Student: The target is flagellar protein FlbD from Bacillales: MIKVTRLNGKCFHINALYIDTVESLPDTTITFTNNKKIVVLEKEEEMVEAIIQFYRTVNILGFRNDVEEGT

The starting antibody Fv is: VH: QITLKESGPTLVKPTQTLTLTCSFSGFSSPKEIGDIGWIRQPPGKALEWLALIDYKDDTYHTTSLKTRLTISKDTSKNQVVLTMTNMDPVDTATYYCARLRYGYTPDDLVADIWGQGTTVTVSS VL: ELVLTQPPSVSAAPGQKVTISCSGSSSDLASSYVSWYQQLPGTAPKLLIYDNDERMSGIPDRFSGSKSGTSATLGITGLQTGDEADYYCGTNDKSLKIGVFGGGTELTVL

Structure prediction before any mutation:
Amino acid sequence: MIKVTRLNGKCFHINALYIDTVESLPDTTITFTNNKKIVVLEKEEEMVEAIIQFYRTVNILGFRNDVEEGT
Amino acid sequence: QITLKESGPTLVKPTQTLTLTCSFSGFSSPKEIGDIGWIRQPPGKALEWLALIDYKDDTYHTTSLKTRLTISKDTSKNQVVLTMTNMDPVDTATYYCARLRYGYTPDDLVADIWGQGTTVTVSS
Amino acid sequence: ELVLTQPPSVSAAPGQKVTISCSGSSSDLASSYVSWYQQLPGTAPKLLIYDNDERMSGIPDRFSGSKSGTSATLGITGLQTGDEADYYCGTNDKSLKIGVFGGGTELTVL
Repeated sequence: MIKVTRLNGKCFHINALYIDTVESLPDTTITFTNNKKIVVLEKEEEMVEAIIQFYRTVNILGFRNDVEEGT
Repeated sequence: QITLKESGPTLVKPTQTLTLTCSFSGFSSPKEIGDIGWIRQPPGKALEWLALIDYKDDTYHTTSLKTRLTISKDTSKNQVVLTMTNMDPVDTATYYCARLRYGYTPDDLVADIWGQGTTVTVSS
Repeated sequence: ELVLTQPPSVSAAPGQKVTISCSGSSSDLASSYVSWYQQLPGTAPKLLIYDNDERMSGIPDRFSGSKSGTSATLGITGLQTGDEADYYCGTNDKSLKIGVFGGGTELTVL
């Protein structure tokens, strides 16, 4: 889950597993795999970094589980 | 703080061309400018959208004034310029520029920062 | 052409509640997002509410918005004399990608 911010400063969480694209149009627009779009206050670069950290966290947890079972 | 300021003539004769400039400050890069719109308000009347220029420099105009309006952006000067040809006394109004932002989706464009406005009188 | 219709004026006493309506054609407004602007006398408009019901930062919760079908409503409770202003609803014209304003509503607090 990644925390994102609306125009009025309210925050909510999105599942980064379903993010297809992130682009500045000019505000950061997130397109999901189902073609839904949202606009967030976070800069594109901040979103990319957050997505990378999300995948690192998921891979660490998934890798730990696989190693314990396979070893 | 991001601020907008309109500038231009306060008095224009009928048939003349009006040129208004919207100047921005408080932006750290051209991408932060985003979309800019022009809105006018005749004395004692409602707000009326005129035109906008988006971050890709594509322009959009209200249908009724499309042939009279030109909008352009000069990012080196942090300015957006509105030109309106063939001015008439009915065009007497306060003219605002505004910064446009998206709400929740790209279909919800709102004016979240407004200039103070500049009053233009069209009189022979 | 998309047209937004508002009552020309509304009034109520201090502390009371008032509602301001914004109506459009069923196909246009039903699929659109509504915003509300406050224009105090002699000033530029100020964005109050976007996305039908989301208040901008710093706007008190006695201002509320809603949308049902082809109608949107701005509600103001606990009226104060400082709320005397013109109120405009707005939306985007999807075909032109520019905004449209309602005719405005003058709020008087008596």

Where do they meet?

Tutor: All structures and outcomes here are computed, with no experiment behind them. Numbering runs sequentially along each chain. The heavy chain covers target Leu25 to Asp27 and the strand from Lys37 to Val39. The light chain meets target Arg6, Leu7, Asn8 and Lys10.

Student: Heavy-chain Tyr102 rests against target Val39. Does p.Tyr102Lys make a better or a worse binder?

Tutor: A better one, by prediction, and it becomes the incumbent. Lysine keeps that contact and hydrogen-bonds to the backbone of target Leu25. Its long, amine-tipped side chain probably suits both jobs.

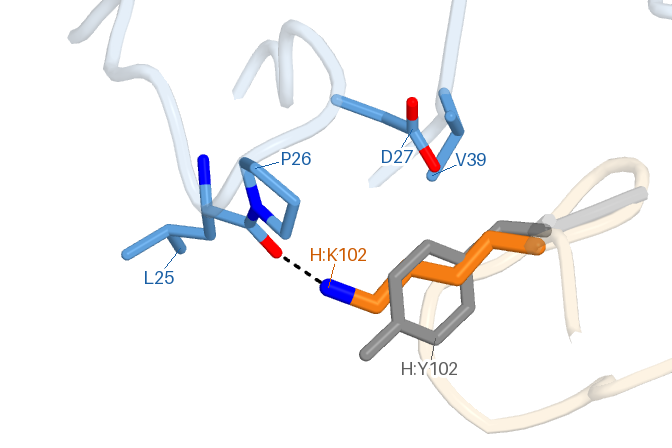
Heavy-chain p.Tyr102Lys, old side chain gray and new orange, with target Leu25 and Val39 in blue. Throughout, dashed lines are the polar contacts of just the one model drawn; the text follows the consensus of the predictions, so the two can differ.

Student: Heavy-chain Tyr104 contacts target Arg6, Phe12 and Ile38; heavy-chain Pro106 meets target Lys37 and Val39; heavy-chain Asp112 grazes target Leu7. What would you expect from p.Tyr104Gly, p.Pro106Gly and p.Asp112Ala?

Tutor: Expect weaker binding. Heavy-chain Gly104 retains a backbone hydrogen bond with target Val39, but these positions lose nearly all their packing, and light-chain Glu54 loses its salt bridge to target Arg6. Backbone pairing apparently needs side-chain support.

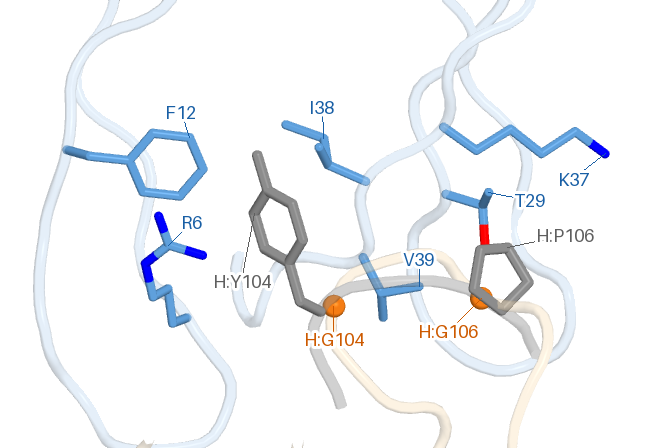
Heavy-chain p.Tyr104Gly and p.Pro106Gly near target Phe12, Ile38 and Val39.

Student: Light-chain Tyr50 lies against target Leu7 and Asn8, hydrogen-bonding to their backbone. How does binding shift, if at all, with p.Tyr50Met?

Tutor: The prediction shifts downward, with no reliable placement of the binder. Flexible methionine may be a poor substitute for this flat framework ring.

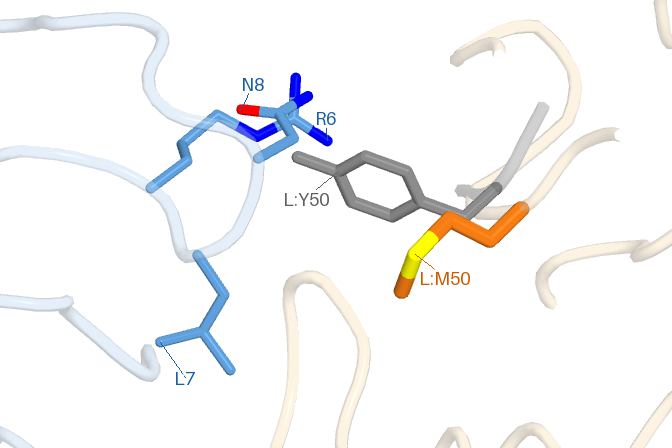
Light-chain p.Tyr50Met beside target Leu7 and Asn8.

Student: Heavy-chain Lys31 brushes target Pro26. Would p.Lys31Arg strengthen binding?

Tutor: No, predicted binding stays about the same, so the incumbent stands. Arginine sits near the similarly positive target Lys43, apparently gaining nothing.

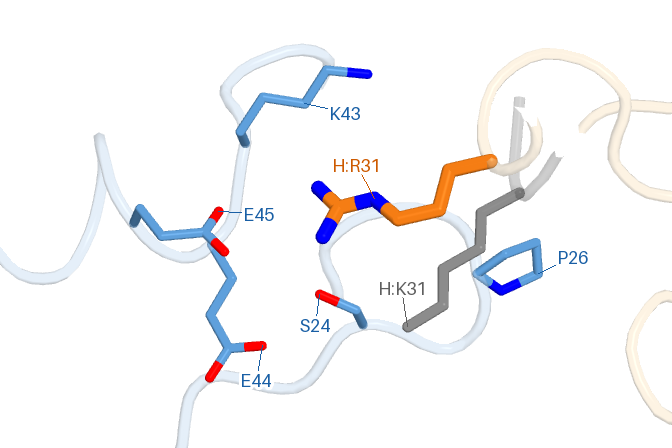
Heavy-chain p.Lys31Arg near target Pro26 and Lys43.

Student: Heavy-chain Tyr55 covers target Leu25 and Pro26, while heavy-chain Tyr104 and Pro106 line the target strand. Is a variant with p.Tyr55Phe, p.Tyr104Phe and p.Pro106Ala better or worse?

Tutor: Worse, in the model. Both phenylalanines keep the tyrosines' contacts, while alanine holds target Lys37 but loses Val39. That suggests proline matters, though the missing hydroxyls could also contribute.

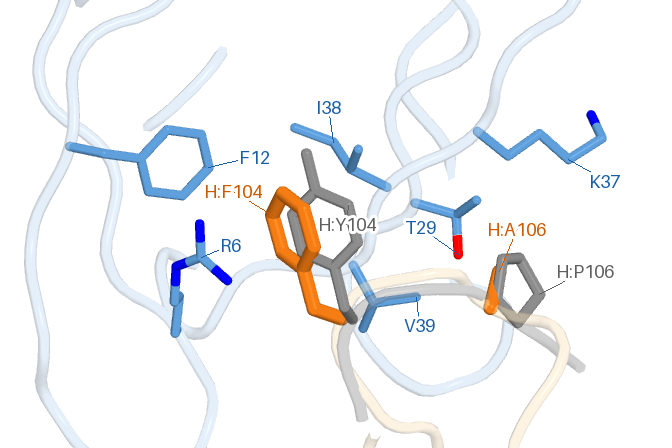
Heavy-chain p.Tyr104Phe and p.Pro106Ala with target Phe12, Lys37 and Val39.

Student: Heavy-chain Arg101 leans on target Leu7 and forms a salt bridge with target Asp27. What should I expect from p.Arg101Asn?

Tutor: Expect much weaker binding. No dependable pose emerges, plausibly because short, neutral asparagine offers neither arginine's reach nor its charge.

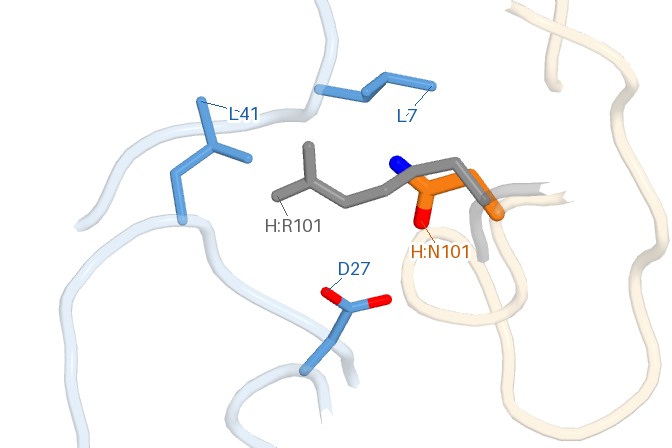
Heavy-chain p.Arg101Asn, overlaid on the incumbent's pose, with target Leu7 and Asp27.

Student: Heavy-chain Tyr104 adjoins target Phe12, heavy-chain Val110 skims target Leu7, and light-chain Glu54 bonds with target Arg6, Asn8 and Lys10. How does binding shift with heavy-chain p.Tyr104Trp and p.Val110Met plus light-chain p.Glu54Tyr?

Tutor: Sharply downward, by prediction, leaving the contacts uncertain. Crowding by larger side chains and lost salt bridges are both possible causes.

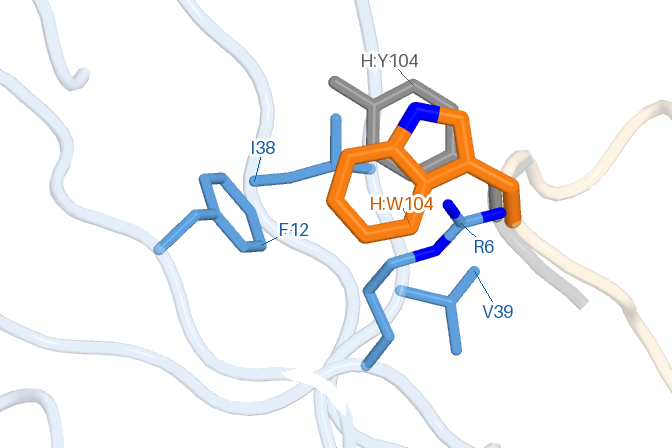
Heavy-chain p.Tyr104Trp beside target Arg6, Phe12 and Ile38.

Student: Heavy-chain Ser29 has no stable contact, heavy-chain Lys31 grazes target Pro26, and the light-chain Arg55 backbone bonds to target Asn8. Would heavy-chain p.Ser29Asp and p.Lys31Arg with light-chain p.Arg55Asn strengthen binding?

Tutor: Yes, predicted binding strengthens, giving a new incumbent. Heavy-chain Asp29 meets target Lys43. Heavy-chain Arg31 hydrogen-bonds to target Ser24, covers Pro26 and pairs with Glu45. Light-chain Asn55 keeps the backbone bond, although light-chain Glu54 loses target Arg6. Since the arginine alone made no difference, it may need the nearby aspartate to offset positive charge.

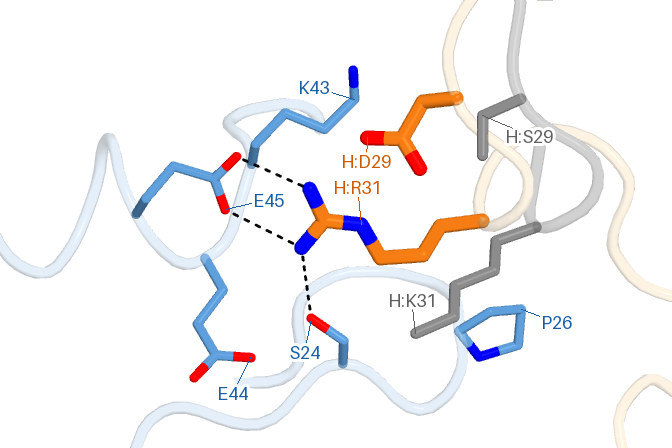
Heavy-chain p.Lys31Arg and p.Ser29Asp with target Ser24, Lys43 and Glu45.

Student: Light-chain Asn92 makes no lasting target contact. Is p.Asn92Asp better or worse?

Tutor: Neither; predicted binding is comparable, and the replacement isn't kept. Aspartate finds no target partner either.

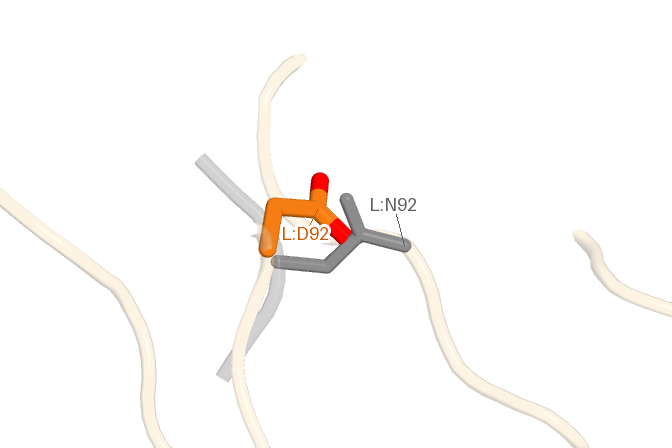
Light-chain p.Asn92Asp, with no target residue close enough to draw.

Student: Heavy-chain Gly34 brushes target Pro26, heavy-chain Arg101 pairs with target Asp27, and light-chain Ser57 skims target Asn8. What would you expect from heavy-chain p.Gly34Phe and p.Arg101Asn with light-chain p.Ser57Asp?

Tutor: Expect far weaker binding, without a trustworthy pose. Losing the arginine was very costly alone, so this says little about the other replacements.

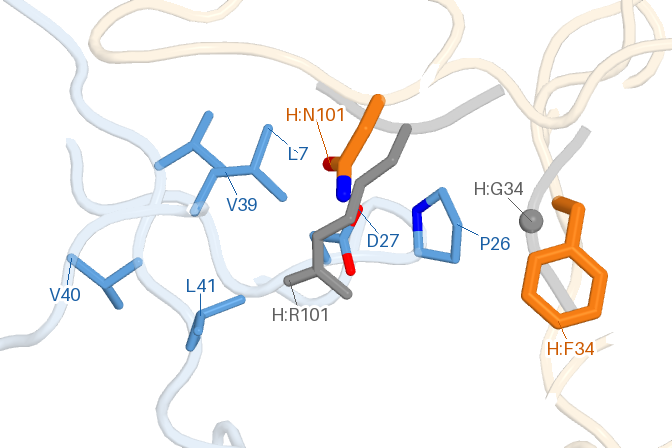
Heavy-chain p.Arg101Asn and p.Gly34Phe near target Leu7, Pro26 and Asp27.

Student: Light-chain Tyr50 still covers target Leu7 and Asn8, bonding to the latter's backbone. Does binding shift with p.Tyr50Phe?

Tutor: Not appreciably in the prediction, so tyrosine stays. Phenylalanine loses the hydrogen bond but keeps the packing, and light-chain Glu54 regains target Arg6. Given the methionine result, the ring seems more important than the hydroxyl.

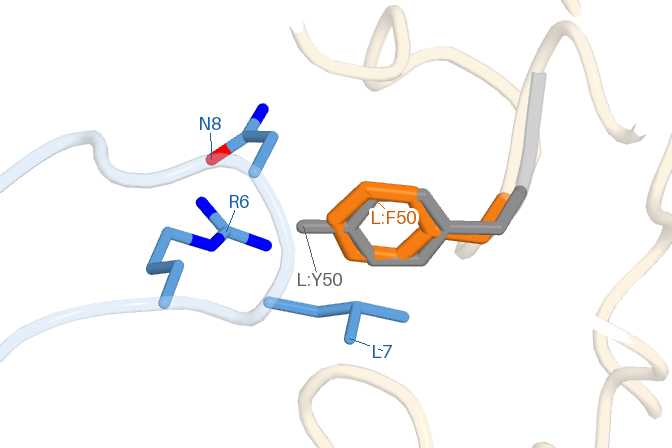
Light-chain p.Tyr50Phe beside target Leu7 and Asn8.

Student: Heavy-chain Tyr55 and Tyr104 cover the patches around target Leu25 and Phe12, and light-chain Asn55 bonds to target Asn8. Would heavy-chain p.Tyr55Met and p.Tyr104Val with light-chain p.Asn55Asp strengthen binding?

Tutor: No, it is predicted to weaken greatly. The binder's placement becomes uncertain, perhaps because two broad aromatic surfaces disappear together.

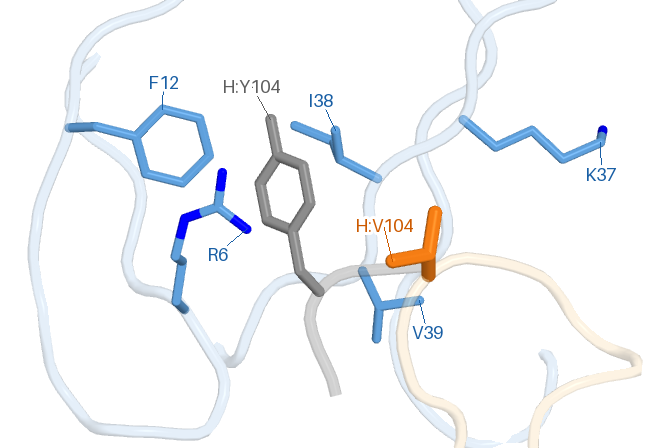
Heavy-chain p.Tyr104Val near target Phe12 and Ile38.

Student: Heavy-chain Arg31 engages target Ser24, Pro26 and Glu45. Light-chain Glu54 bonds to target Asn8, which light-chain Ser57 grazes. Is heavy-chain p.Arg31Tyr with light-chain p.Glu54Ser and p.Ser57Gln better or worse?

Tutor: Worse, as modelled. Tyrosine reaches target Pro26 and the Ser24 backbone, serine bonds to target Arg6, and glutamine remains peripheral. The likely costs are the lost salt bridge to target Glu45 and heavy-chain Asp29 leaving target Lys43.

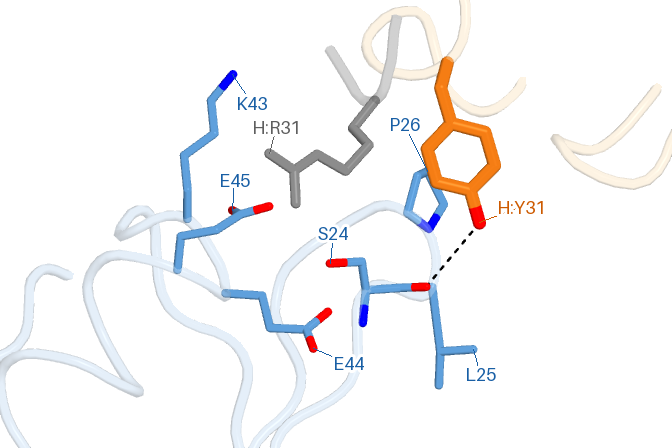
Heavy-chain p.Arg31Tyr with target Ser24, Pro26 and Glu45.

Student: Heavy-chain Asp29 touches target Lys43, heavy-chain Thr105 skims target Lys37 and Val39, and light-chain Asn55 bonds to target Asn8. What should I expect from heavy-chain p.Asp29Ser and p.Thr105Asp with light-chain p.Asn55Arg?

Tutor: Expect weaker binding. Heavy-chain Ser29 and Glu32 both lose their hold on target Lys43, and heavy-chain Arg31 loses its bond to target Ser24. Light-chain Arg55 keeps its backbone bond but approaches positive target Lys10. Poorer charge matching may explain the decline.

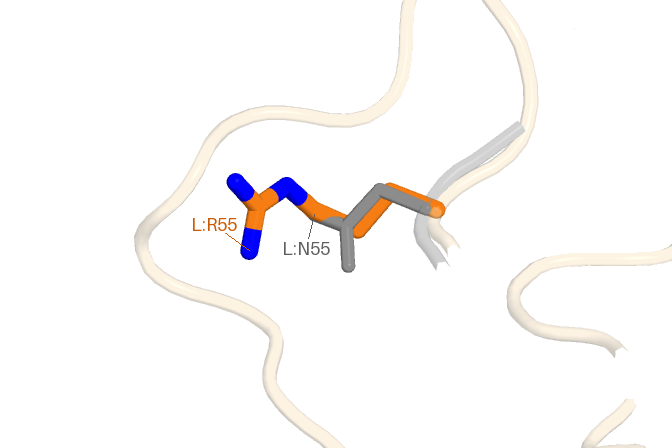
Light-chain p.Asn55Arg, with no target residue drawn.

Student: Heavy-chain Arg31, Tyr55 and Tyr104 contact target Glu45, Leu25 and Phe12 respectively, among others. How does binding shift with p.Arg31Lys, p.Tyr55Pro and p.Tyr104Arg?

Tutor: The prediction drops steeply. Lysine loses the salt bridge, proline retains only target Pro26, and arginine keeps the backbone bond but trades packing for likely repulsion from target Arg6. Heavy-chain Asp29 and Arg101 also lose packing, so the damage is probably shared.

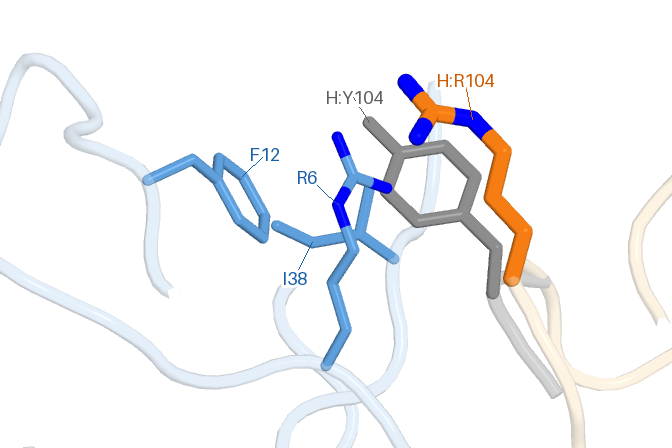
Heavy-chain p.Tyr104Arg beside target Arg6, Phe12 and Ile38.

Student: Heavy-chain Glu32 pairs with target Lys43; heavy-chain Asp108 and light-chain Ser32 lack stable contacts. Would heavy-chain p.Glu32Asp and p.Asp108Ser with light-chain p.Ser32Tyr strengthen binding?

Tutor: Yes, by prediction, and this variant becomes the incumbent. Aspartate keeps the salt bridge, the other two still find no partner, and light-chain Tyr50 gains a hydrogen bond to target Asn8. These contacts don't clearly explain the gain.

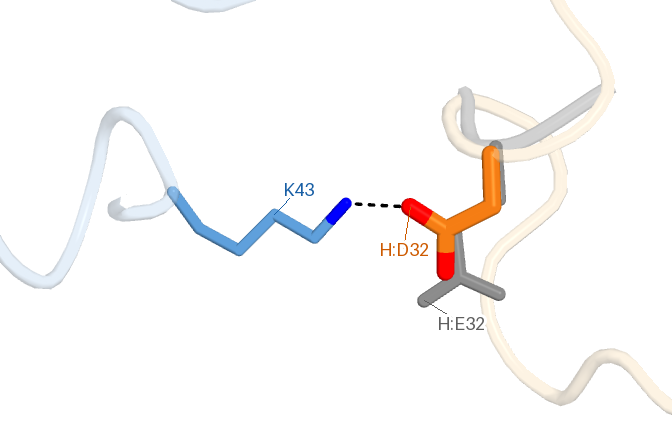
Heavy-chain p.Glu32Asp with target Lys43.

Student: Heavy-chain Asp35 has no regular target partner, heavy-chain Lys102 engages target Leu25, Asp27 and Val39, and light-chain Tyr50 covers target Leu7 and Asn8. Are heavy-chain p.Asp35Leu and p.Lys102Val with light-chain p.Tyr50Ser better or worse?

Tutor: Far worse in the prediction, with no credible pose. Losing both lysine's reach and the aromatic ring is a plausible cause, though neither is isolated here.

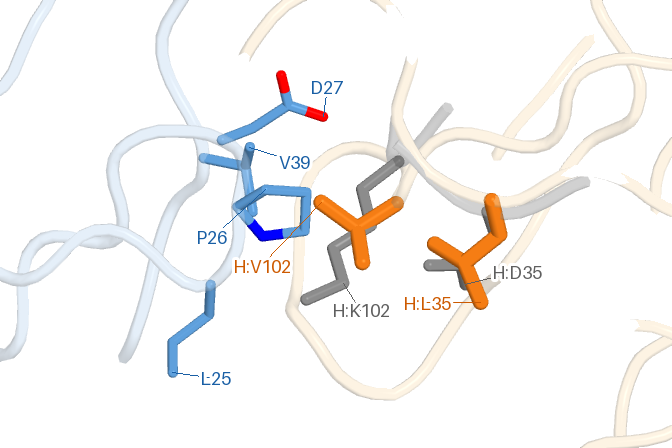
Heavy-chain p.Lys102Val and p.Asp35Leu near target Leu25, Asp27 and Val39.

Student: Which design is best overall?

Tutor: The incumbent: VH: QITLKESGPTLVKPTQTLTLTCSFSGFSDPRDIGDIGWIRQPPGKALEWLALIDYKDDTYHTTSLKTRLTISKDTSKNQVVLTMTNMDPVDTATYYCARLRKGYTPDSLVADIWGQGTTVTVSS VL: ELVLTQPPSVSAAPGQKVTISCSGSSSDLASYYVSWYQQLPGTAPKLLIYDNDENMSGIPDRFSGSKSGTSATLGITGLQTGDEADYYCGTNDKSLKIGVFGGGTELTVL

It carries heavy-chain p.Ser29Asp, p.Lys31Arg, p.Glu32Asp, p.Tyr102Lys and p.Asp108Ser, plus light-chain p.Ser32Tyr and p.Arg55Asn. It is predicted to bind far better than the start, with moderate confidence in its interface.

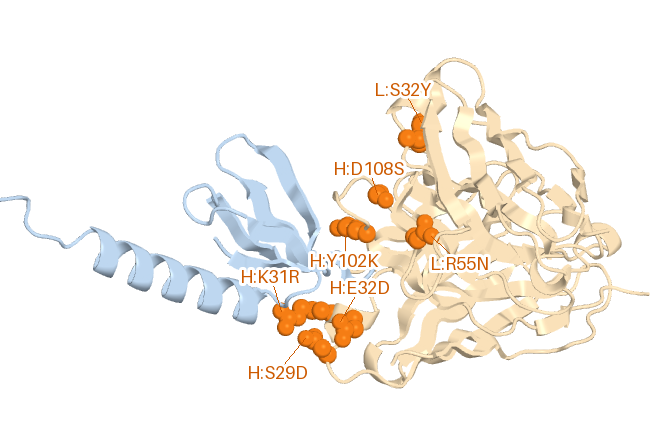
The final complex, target pale blue and binder pale orange, with side chains that differ from the start as orange spheres.

Student: What does this target want from a binder?

Tutor: The predictions favor long, positive side chains at heavy-chain 101 and 102, facing target Asp27 and the Leu25 backbone, and an aromatic ring at light-chain 50 over target Leu7 and Asn8. Single replacements support those choices.

Combined replacements suggest keeping heavy-chain Tyr55 on target Leu25 and Pro26, and heavy-chain Tyr104 and Pro106 along target Phe12 and Lys37 to Val39. They also favor acids at heavy-chain 29 and 32 around target Lys43, with heavy-chain Arg31 reaching target Glu45. The predictions argue against shortening and neutralizing heavy-chain Arg101, stripping away those packing rings, or placing positive charge beside target Arg6 and Lys10.